# Reading replacements in a minibinder against Fasciola profilin

The target is profilin from Fasciola.

Target sequence: MDPTRSYCPWDSRCKSLLELHPGLGALCVCDHSNIILGSAFTNPEFEGISHQNEYAARPLLLLVGSATAGKTNVTFLGDRFLVVETANQCFEAKSGKKSLFLRQTNALYLIGLSTENNGIKQHKSARREMNSIQEYFESADF

Starting minibinder: MRRENRRRAEEVVRRLEEEGGESARRFARVIEAVLEADDDFRRMNVPLLRDVIEKGREDGDMSPEEIRILEEVVRELERQ

Computed backbone of the complex, before any changes:
Amino acid sequence: MDPTRSYCPWDSRCKSLLELHPGLGALCVCDHSNIILGSAFTNPEFEGISHQNEYAARPLLLLVGSATAGKTNVTFLGDRFLVVETANQCFEAKSGKKSLFLRQTNALYLIGLSTENNGIKQHKSARREMNSIQEYFESADF
Amino acid sequence: MRRENRRRAEEVVRRLEEEGGESARRFARVIEAVLEADDDFRRMNVPLLRDVIEKGREDGDMSPEEIRILEEVVRELERQ
């Protein structure tokens, strides 16, 4: 909350995107060298997204394009996610009520996390939120 | 930003924070972030604010006058 002391434009932008996309509880933006540019969370369950030094997009990127959906898991923020989608430069995985997403733009990797809220069709809503966030960055030439 | 557009947008933020529900308060935080953003992120502010306007109109969280105020901010940002 102390924007003057810890202001990071990428953190602020991630937070604004989460405010507009409540189907997601956390967002992290990396460059293509896997350097984290910024992150934010609105769901405290995902607070680790701001402190994970093993957080790079790399473990997820290794699975993009593979034919292993449904057959493999990835550990992220201490949870084991079953990979459910790796086609078309997309990544999606699930751990109970949680979902993990990765998207790629021309300059960025976007990582999102969601959890179900009372049985609503959260995966479609969170997936749609990730689509919108990807479009947001692409429209700004990232 | 022109002082009058900033002043009017800040009044919208205050109204949303004081009288709005949870979604209105989220919109207020985004509008405030747009007003405080430095020049490095100015290009990205237009799509954020358009999204707020679209959602605020759809949800009924903002009056037509409040929408017009934010639309003028968008037009000003687009001219810069």
């Amino acid at each position: 909350m102390d924007p003057t002391r810890s202001y990071c434009p990428w953190d602020s932008r991630c937070k604004s995107l989460l405010e507009l996309h409540p189907g997601l509880g956390a967002l992290c933006v990396c460059d293509h060298s896997n350097i984290i540019l910024g992150s934010a969370f609105t769901n405290p369950e995902f607070e680790g997204i701001s402190h994970q030094n093993e957080y790079a997009a790399r473990p997820l990127l290794l699975l993009v394009g593979s034919a292993t959906a449904g057959k493999t898991n990835v550990t992220f923020l201490g949870d084991r996610f079953l990979v459910v989608e790796t086609a078309n430069q997309c990544f999606e995985a699930k751990s109970g009520k949680k979902s993990l997403f990765l998207r790629q733009t021309n300059a960025l990797y976007l990582i999102g996390l969601s959890t179900e809220n009372n049985g609503i069709k959260q995966h479609k809503s969170a997936r749609r939120e990730m689509n919108s966030i990807q479009e947001y960055f692409e429209s700004a030439d990232f | 930003m022109r002082r009058e557009n900033r002043r009017r947008a800040e009044e919208v933020v205050r109204r949303l924070e004081e009288e709005g529900g949870e979604s209105a308060r989220r919109f207020a935080r985004v509008i405030e972030a747009v007003l405080e953003a430095d020049d490095d992120f100015r290009r990205m502010n237009v799509p954020l604010l358009r999204d707020v306007i679209e959602k605020g109109r759809e949800d009924g969280d903002m009056s037509p006058e409040e929408i017009r105020i934010l639309e003028e901010v968008v037009r000003e940002l687009e001219r810069q």

All structures and binding changes here are computed predictions, not laboratory measurements.

## Variant 1

What does V30Q+L48I do to the starting binder?

Result: The predicted effect is strongly negative. Originally, binder Val30 (helix 2) rests against target Ser16, Glu19 and Leu20, and binder Leu48 (helix 3) against target Arg13 and Tyr136. The variant cannot be placed reliably. A longer, polar glutamine or isoleucine's branch near the backbone may spoil the fit. The start remains the working design.

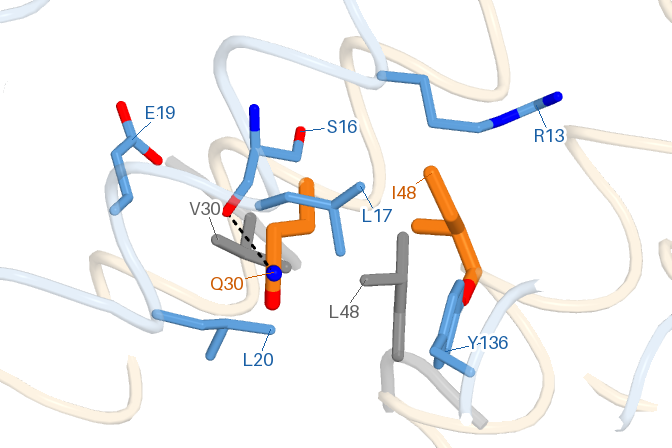
V30Q+L48I near target Arg13, Glu19, Leu20 and Tyr136, with old side chains gray, new ones orange and target residues blue. These views use one predicted model apiece and draw its polar contacts as dashes; the text goes by what most predictions agree on, which may be fewer bonds.

## Variant 2

How does F41L+L48W fare?

Result: Again the predicted effect is strongly negative, with no dependable pose. Binder Phe41, in a loop, normally covers target Pro9, Trp10 and Arg13. Leucine offers less surface there, while tryptophan may overcrowd position 48.

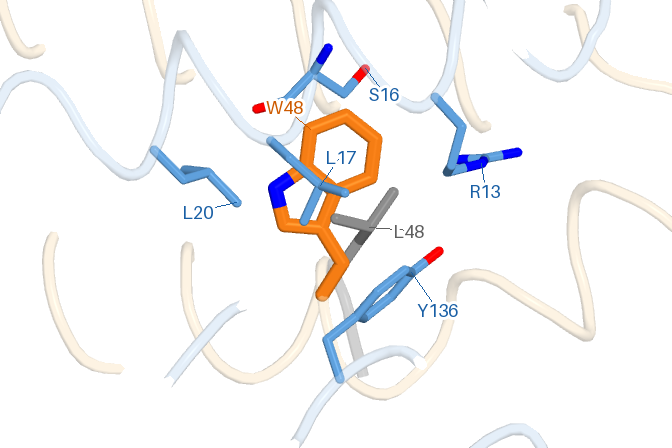
L48W laid onto the earlier pose, near target Arg13, Leu17 and Tyr136.

## Variant 3

What follows from R26L+R29M in helix 2?

Result: A large negative effect is predicted, and the binder's placement becomes uncertain. Binder Arg26 hydrogen-bonds to the backbone of target Glu19, and binder Arg29 forms a salt bridge with its side chain. The nonpolar replacements can do neither, which plausibly explains the loss.

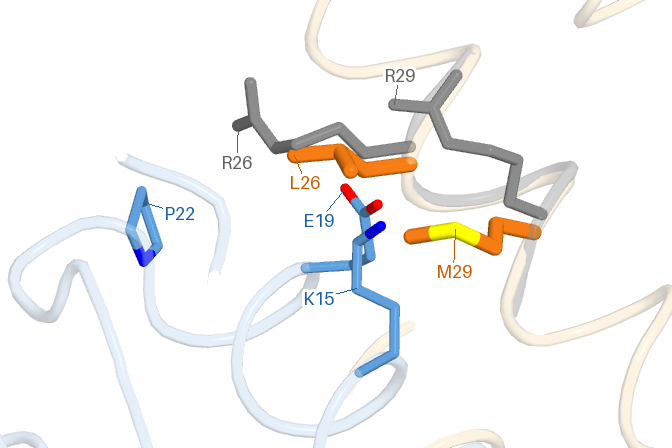
R26L+R29M laid onto the earlier pose, near target Lys15, Glu19 and Pro22.

## Variant 4

What about F41Y+L48E?

Result: The predicted effect is strongly negative, and no trustworthy complex emerges. Tyrosine only adds a hydroxyl to the binder's loop ring, but glutamate puts a charge where leucine lay against target Tyr136. Burying that charge could be costly, even near target Arg13.

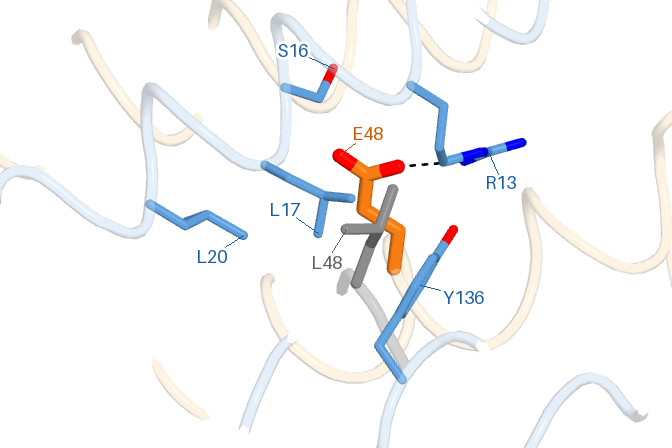
L48E among target Arg13, Leu17, Leu20 and Tyr136.

## Variant 5

How does E36R+M44L, in helices 2 and 3, change the prediction?

Result: The predicted effect is strongly positive. Binder position 36 has no lasting target contact before or after. Binder Met44 lay against target Arg13, Tyr136, Phe137 and Phe142. Leu44 keeps the aromatic partners, adds target Trp10 and Ala140, and hydrogen-bonds through its backbone to Arg13 and Tyr136. Binder Leu48 also reaches target Leu20.

Compact leucine probably suits this aromatic patch, though a contribution from Arg36 cannot be excluded. Both replacements enter the working design.

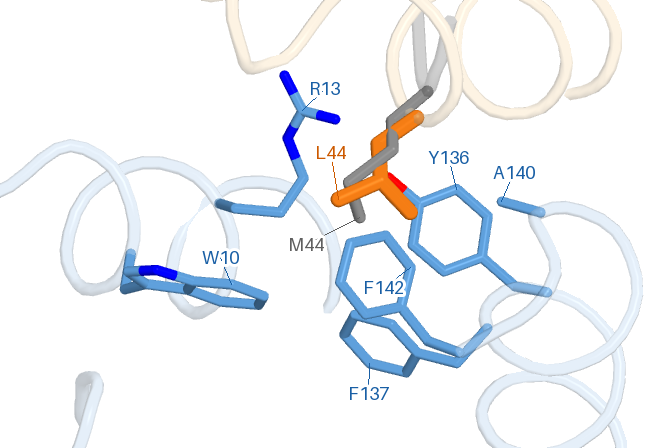
M44L among target Trp10, Tyr136, Phe137 and Phe142.

## Variant 6

What does R43I+L44F do in helix 3?

Result: The predicted effect is negative. Binder Arg43 had a salt bridge to target Asp141 and a hydrogen bond to the Ala140 backbone; isoleucine holds no steady contact. Binder Phe44 stays against target Tyr136 and Phe142 but loses Trp10 and Phe137. Either loss could matter, and new contacts from binder Arg26 to target Pro22 and binder Leu48 to target Leu17 do not compensate.

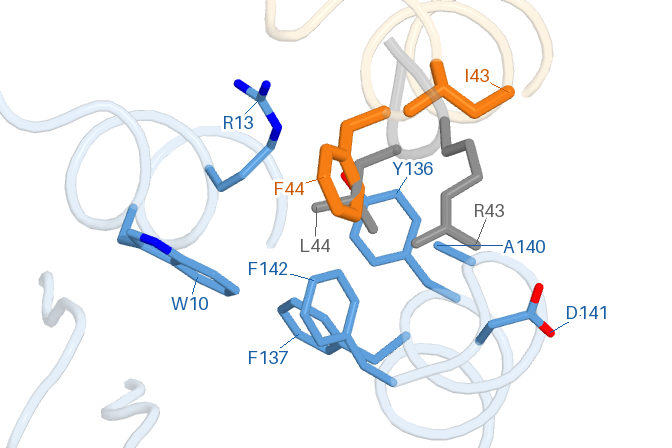
R43I+L44F near target Tyr136, Ala140, Asp141 and Phe142.

## Variant 7

And R43K+P47Q, in the same helix?

Result: Here the predicted effect is positive. Binder Lys43 simply rests on target Ala140, without arginine's polar bonds, and binder Gln47 touches target Tyr136 as proline did. Nearby, binder Phe41 gains target Phe142, while binder Leu48 trades target Arg13 and Leu20 for Leu17.

These contacts do not clearly explain the gain. Removing proline, which lacks a backbone NH, may let the helix settle better. Both replacements are kept.

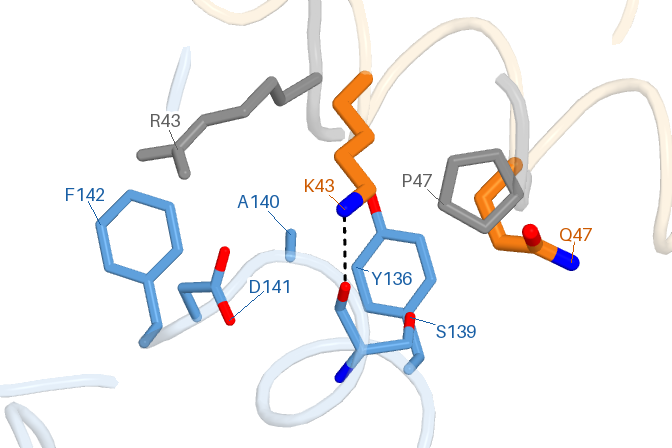
R43K+P47Q near target Tyr136, Ala140 and Asp141.

## Variant 8

How does helix 3 take L48Y+K55Q?

Result: The predicted effect is large and negative, leaving no reliable pose. Binder Leu48 sits against target Ser16, Leu17 and Tyr136, where a rigid ring may not fit. Binder Lys55 lies along target Leu20 and hydrogen-bonds to its backbone, which the shorter glutamine might not reach.

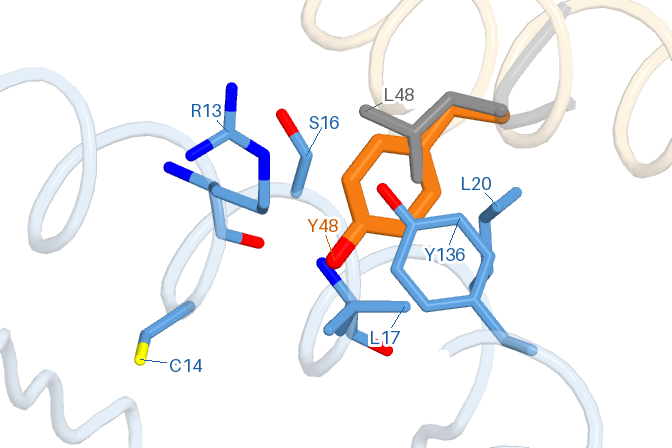
L48Y laid onto the earlier pose, near target Ser16, Leu17 and Tyr136.

## Variant 9

What happens with L44M+Q47F?

Result: A strongly negative effect is predicted. Back as methionine, binder residue 44 loses target Trp10, Phe142 and the backbone hydrogen bond to Tyr136. Binder Phe47 keeps target Tyr136 and adds Ser139. This fits a preference for leucine over methionine at 44, although the new ring may share the blame.

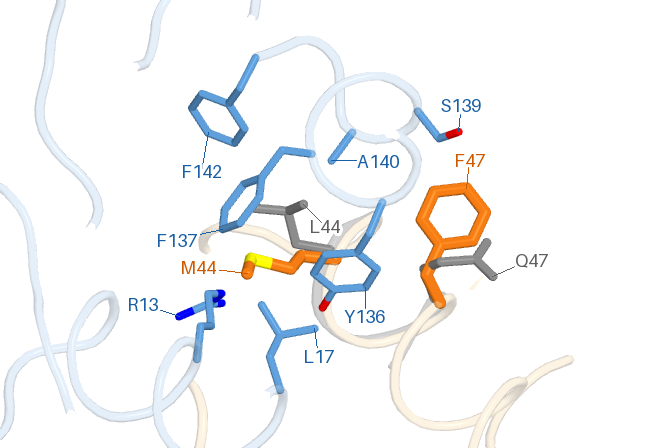
L44M+Q47F near target Tyr136, Phe137, Ser139 and Phe142.

## Variant 10

How does L44Y+L48T compare with the working design?

Result: Its predicted effect is strongly negative, and the pose is unresolved. Tyrosine brings bulk and a hydroxyl to the target's aromatic patch, while small, polar threonine would cover less of target Leu17 and Tyr136. Both changes probably weaken the nonpolar fit.

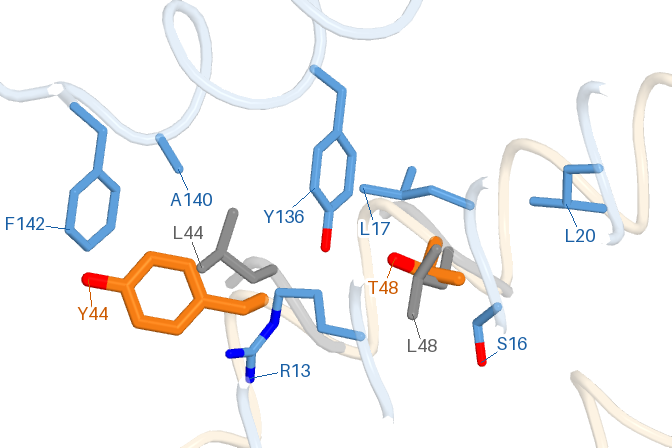
L44Y+L48T laid onto the earlier pose, near target Leu17, Tyr136 and Phe142.

## Variant 11

What does F27K+F41W do?

Result: The predicted effect is neutral. In helix 2, binder Lys27 gives up phenylalanine's contact with target Leu20, and binder Arg26 loses its hydrogen bond to target Glu19. Binder Trp41 retains target Trp10 and Arg13 but not Phe142. The lost contacts appear dispensable, but the working design is unchanged.

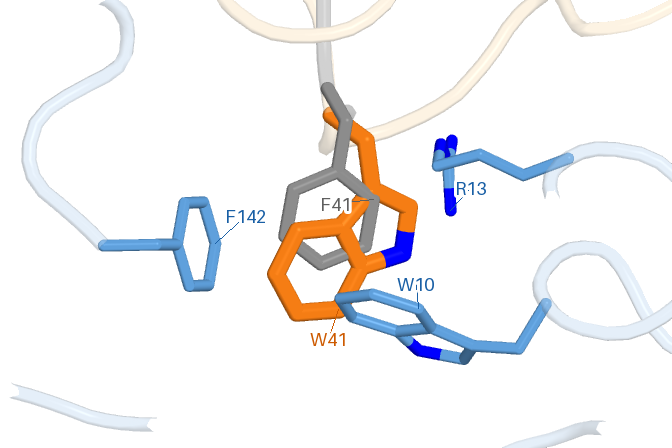
F41W beside target Trp10, Arg13 and Phe142.

## Variant 12

What comes of R26M+D39L?

Result: The predicted effect is strongly negative. Binder Met26 still touches target Glu19 but loses the hydrogen bond and target Pro22. In the loop, binder Asp39 touched target Pro9 and formed a salt bridge with Arg13; leucine does neither. Removing charged groups from both places may be too much.

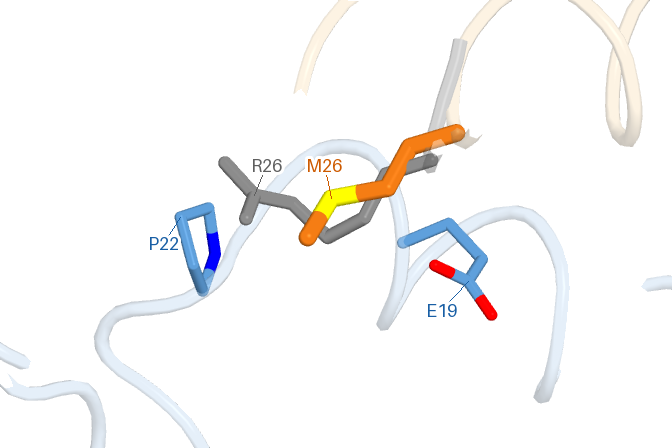
R26M beside target Glu19 and Pro22.

## Variant 13

How does F41M+K43R fare?

Result: Essentially no effect is predicted. Binder Met41 keeps target Arg13 and Phe142 but leaves Trp10, while binder Arg43 restores the salt bridge to target Asp141. The changes may cancel, or both may be minor. Neither is kept.

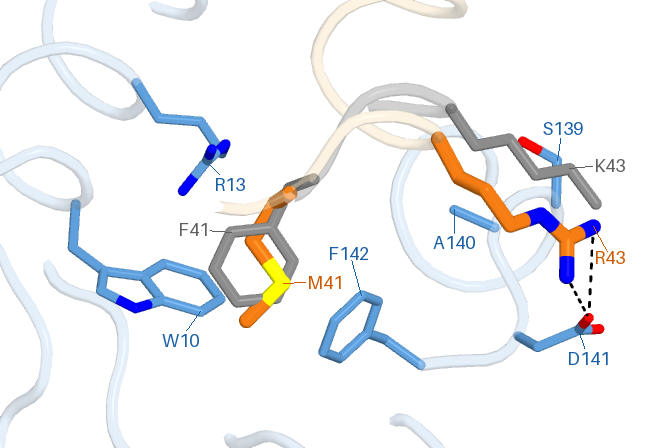
F41M+K43R near target Trp10, Arg13, Asp141 and Phe142.

## Variant 14

What is the effect of V30G+E54R?

Result: The predicted effect is strongly negative, with no credible placement. Glycine removes the side chain that met target Ser16, Glu19 and Leu20, and tends to destabilize helices. Binder Glu54 (helix 3) had no steady target contact, so V30G is the likelier cause.

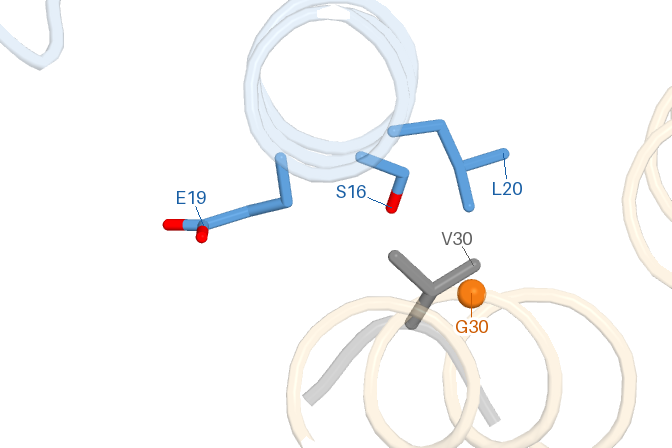
V30G beside target Ser16, Glu19 and Leu20.

## Variant 15

What about A33L+L44F?

Result: This pair has a large negative predicted effect and no dependable pose. Binder Ala33 (helix 2) only grazes target Ser12 and Ser16, so leucine may lack room. Phe44 also enlarges the side chain facing the target's aromatic patch, and the two effects cannot be separated.

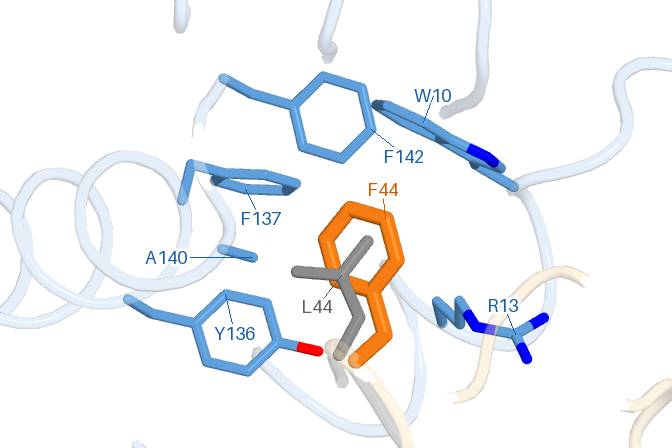
L44F among target Trp10, Tyr136, Phe137 and Phe142.

## Variant 16

How does R26K+L44Y perform?

Result: The predicted effect is strongly negative, and the binder's position is uncertain. Lysine keeps the charge near target Glu19 but lacks arginine's broad hydrogen-bonding tip. Tyr44 also appeared in variant 10, suggesting that its polar ring suits the aromatic patch poorly.

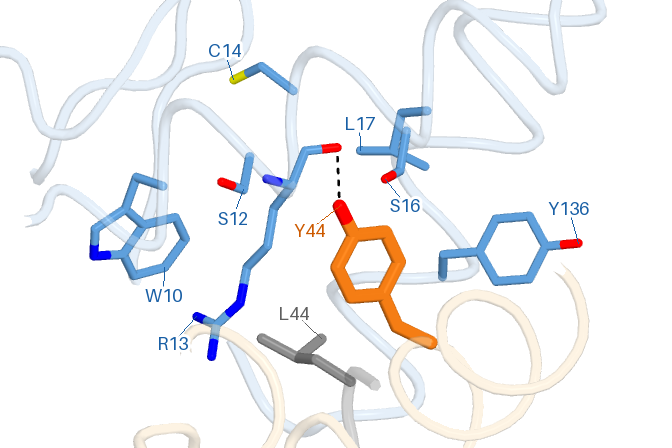
L44Y with target Trp10, Arg13, Leu17 and Tyr136.

## Variant 17

What does N45D+D51M do in helix 3?

Result: A positive effect is predicted. Binder Asp45 turns asparagine's hydrogen bond with target Arg13 into a salt bridge. Binder Asp51 only brushed target Leu20 and Tyr136, whereas methionine nestles against both, plus Leu17 and His21. Binder Asp39 also gains a hydrogen bond to target Tyr7, though binder Arg26 loses its own to target Glu19.

Charge pairing and better nonpolar coverage could each contribute. Both replacements join the working design.

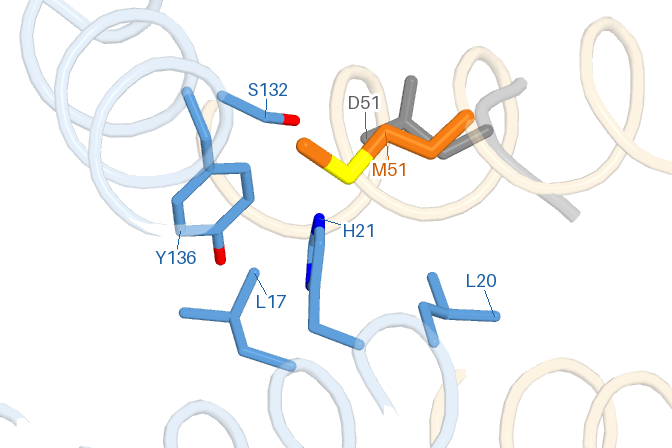
D51M among target Leu17, Leu20, His21 and Tyr136.

## Variant 18

How does the binder's loop respond to D39P+F41M?

Result: The predicted effect is neutral. Binder Pro39 loses aspartate's contacts with target Tyr7, Pro9 and Arg13, while binder Met41 covers target Pro9, Trp10 and Arg13 as phenylalanine did. Binder Asp45 may now be a sufficient partner for Arg13. The working design stands.

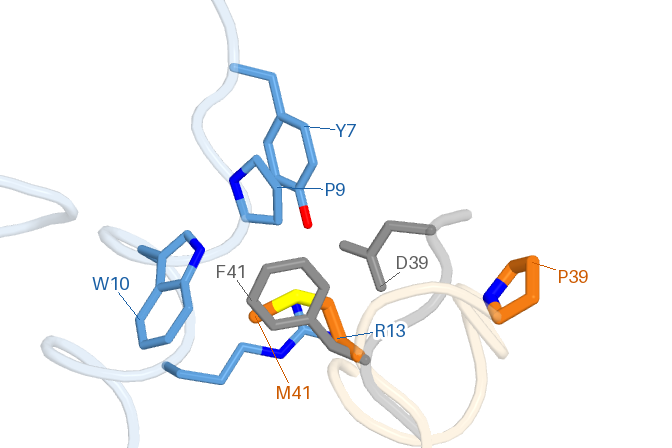
D39P+F41M near target Tyr7, Pro9, Trp10 and Arg13.

## Variant 19

What follows from L44F+L48M?

Result: Little change is predicted. Binder Phe44 retains leucine's contacts and adds target Trp10; binder Met48 keeps target Ser16, Leu17 and Tyr136 and adds Arg13. Phe44 is therefore tolerated here, perhaps helped by flexible methionine, and may not be solely responsible for variants 6 and 15. Neither replacement is kept.

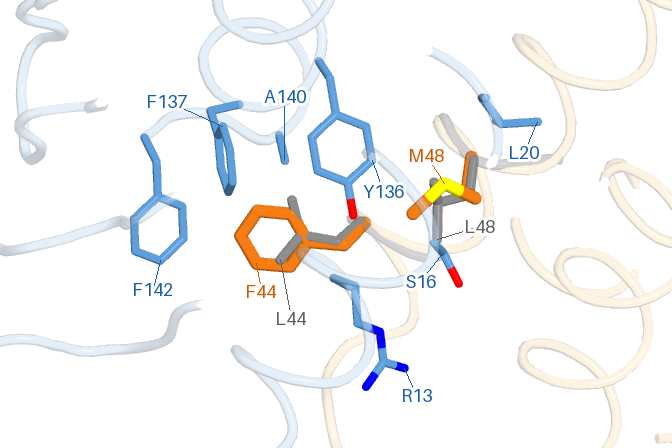
L44F+L48M near target Arg13, Tyr136, Phe137 and Phe142.

## The resulting design

Variant 17 is the best overall, carrying E36R+R43K+M44L+N45D+P47Q+D51M. Its predicted binding is much better than the start's, and its interface is modelled with confidence.

Final sequence: MRRENRRRAEEVVRRLEEEGGESARRFARVIEAVLRADDDFRKLDVQLLRMVIEKGREDGDMSPEEIRILEEVVRELERQ

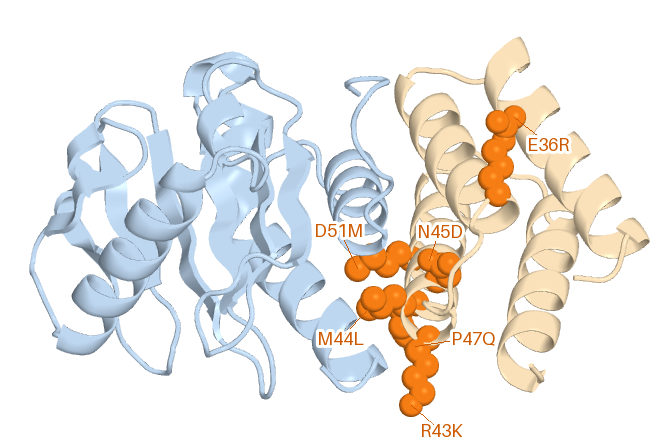
The final complex, with the target pale blue, the binder pale orange and side chains differing from the start as orange spheres.

## What this target wants from a binder

Because replacements came in pairs, preferences at single positions are inferences. The predictions favor a nonpolar face on binder helix 3: leucine at 44 against target Tyr136, Phe137 and Phe142, leucine or perhaps methionine at 48 against target Leu17 and Tyr136, and methionine at 51 reaching target Leu20 and His21. Binder Val30, Val52 and Lys55 complete the cover over Leu20.

Around this face, they favor complementary charges: binder Asp45 for target Arg13, and binder Arg26 and Arg29 near target Glu19. Lysine or arginine serves at binder position 43, beside target Asp141, and glutamine at 47 accompanies a gain. Binder positions 27 and 39 appear more forgiving, and 41 accepts phenylalanine, tryptophan or methionine.

The predictions argue against tyrosine at binder position 44; aromatic, polar or beta-branched residues at 48; glycine or glutamine at 30; added bulk at 33; and replacing Arg26.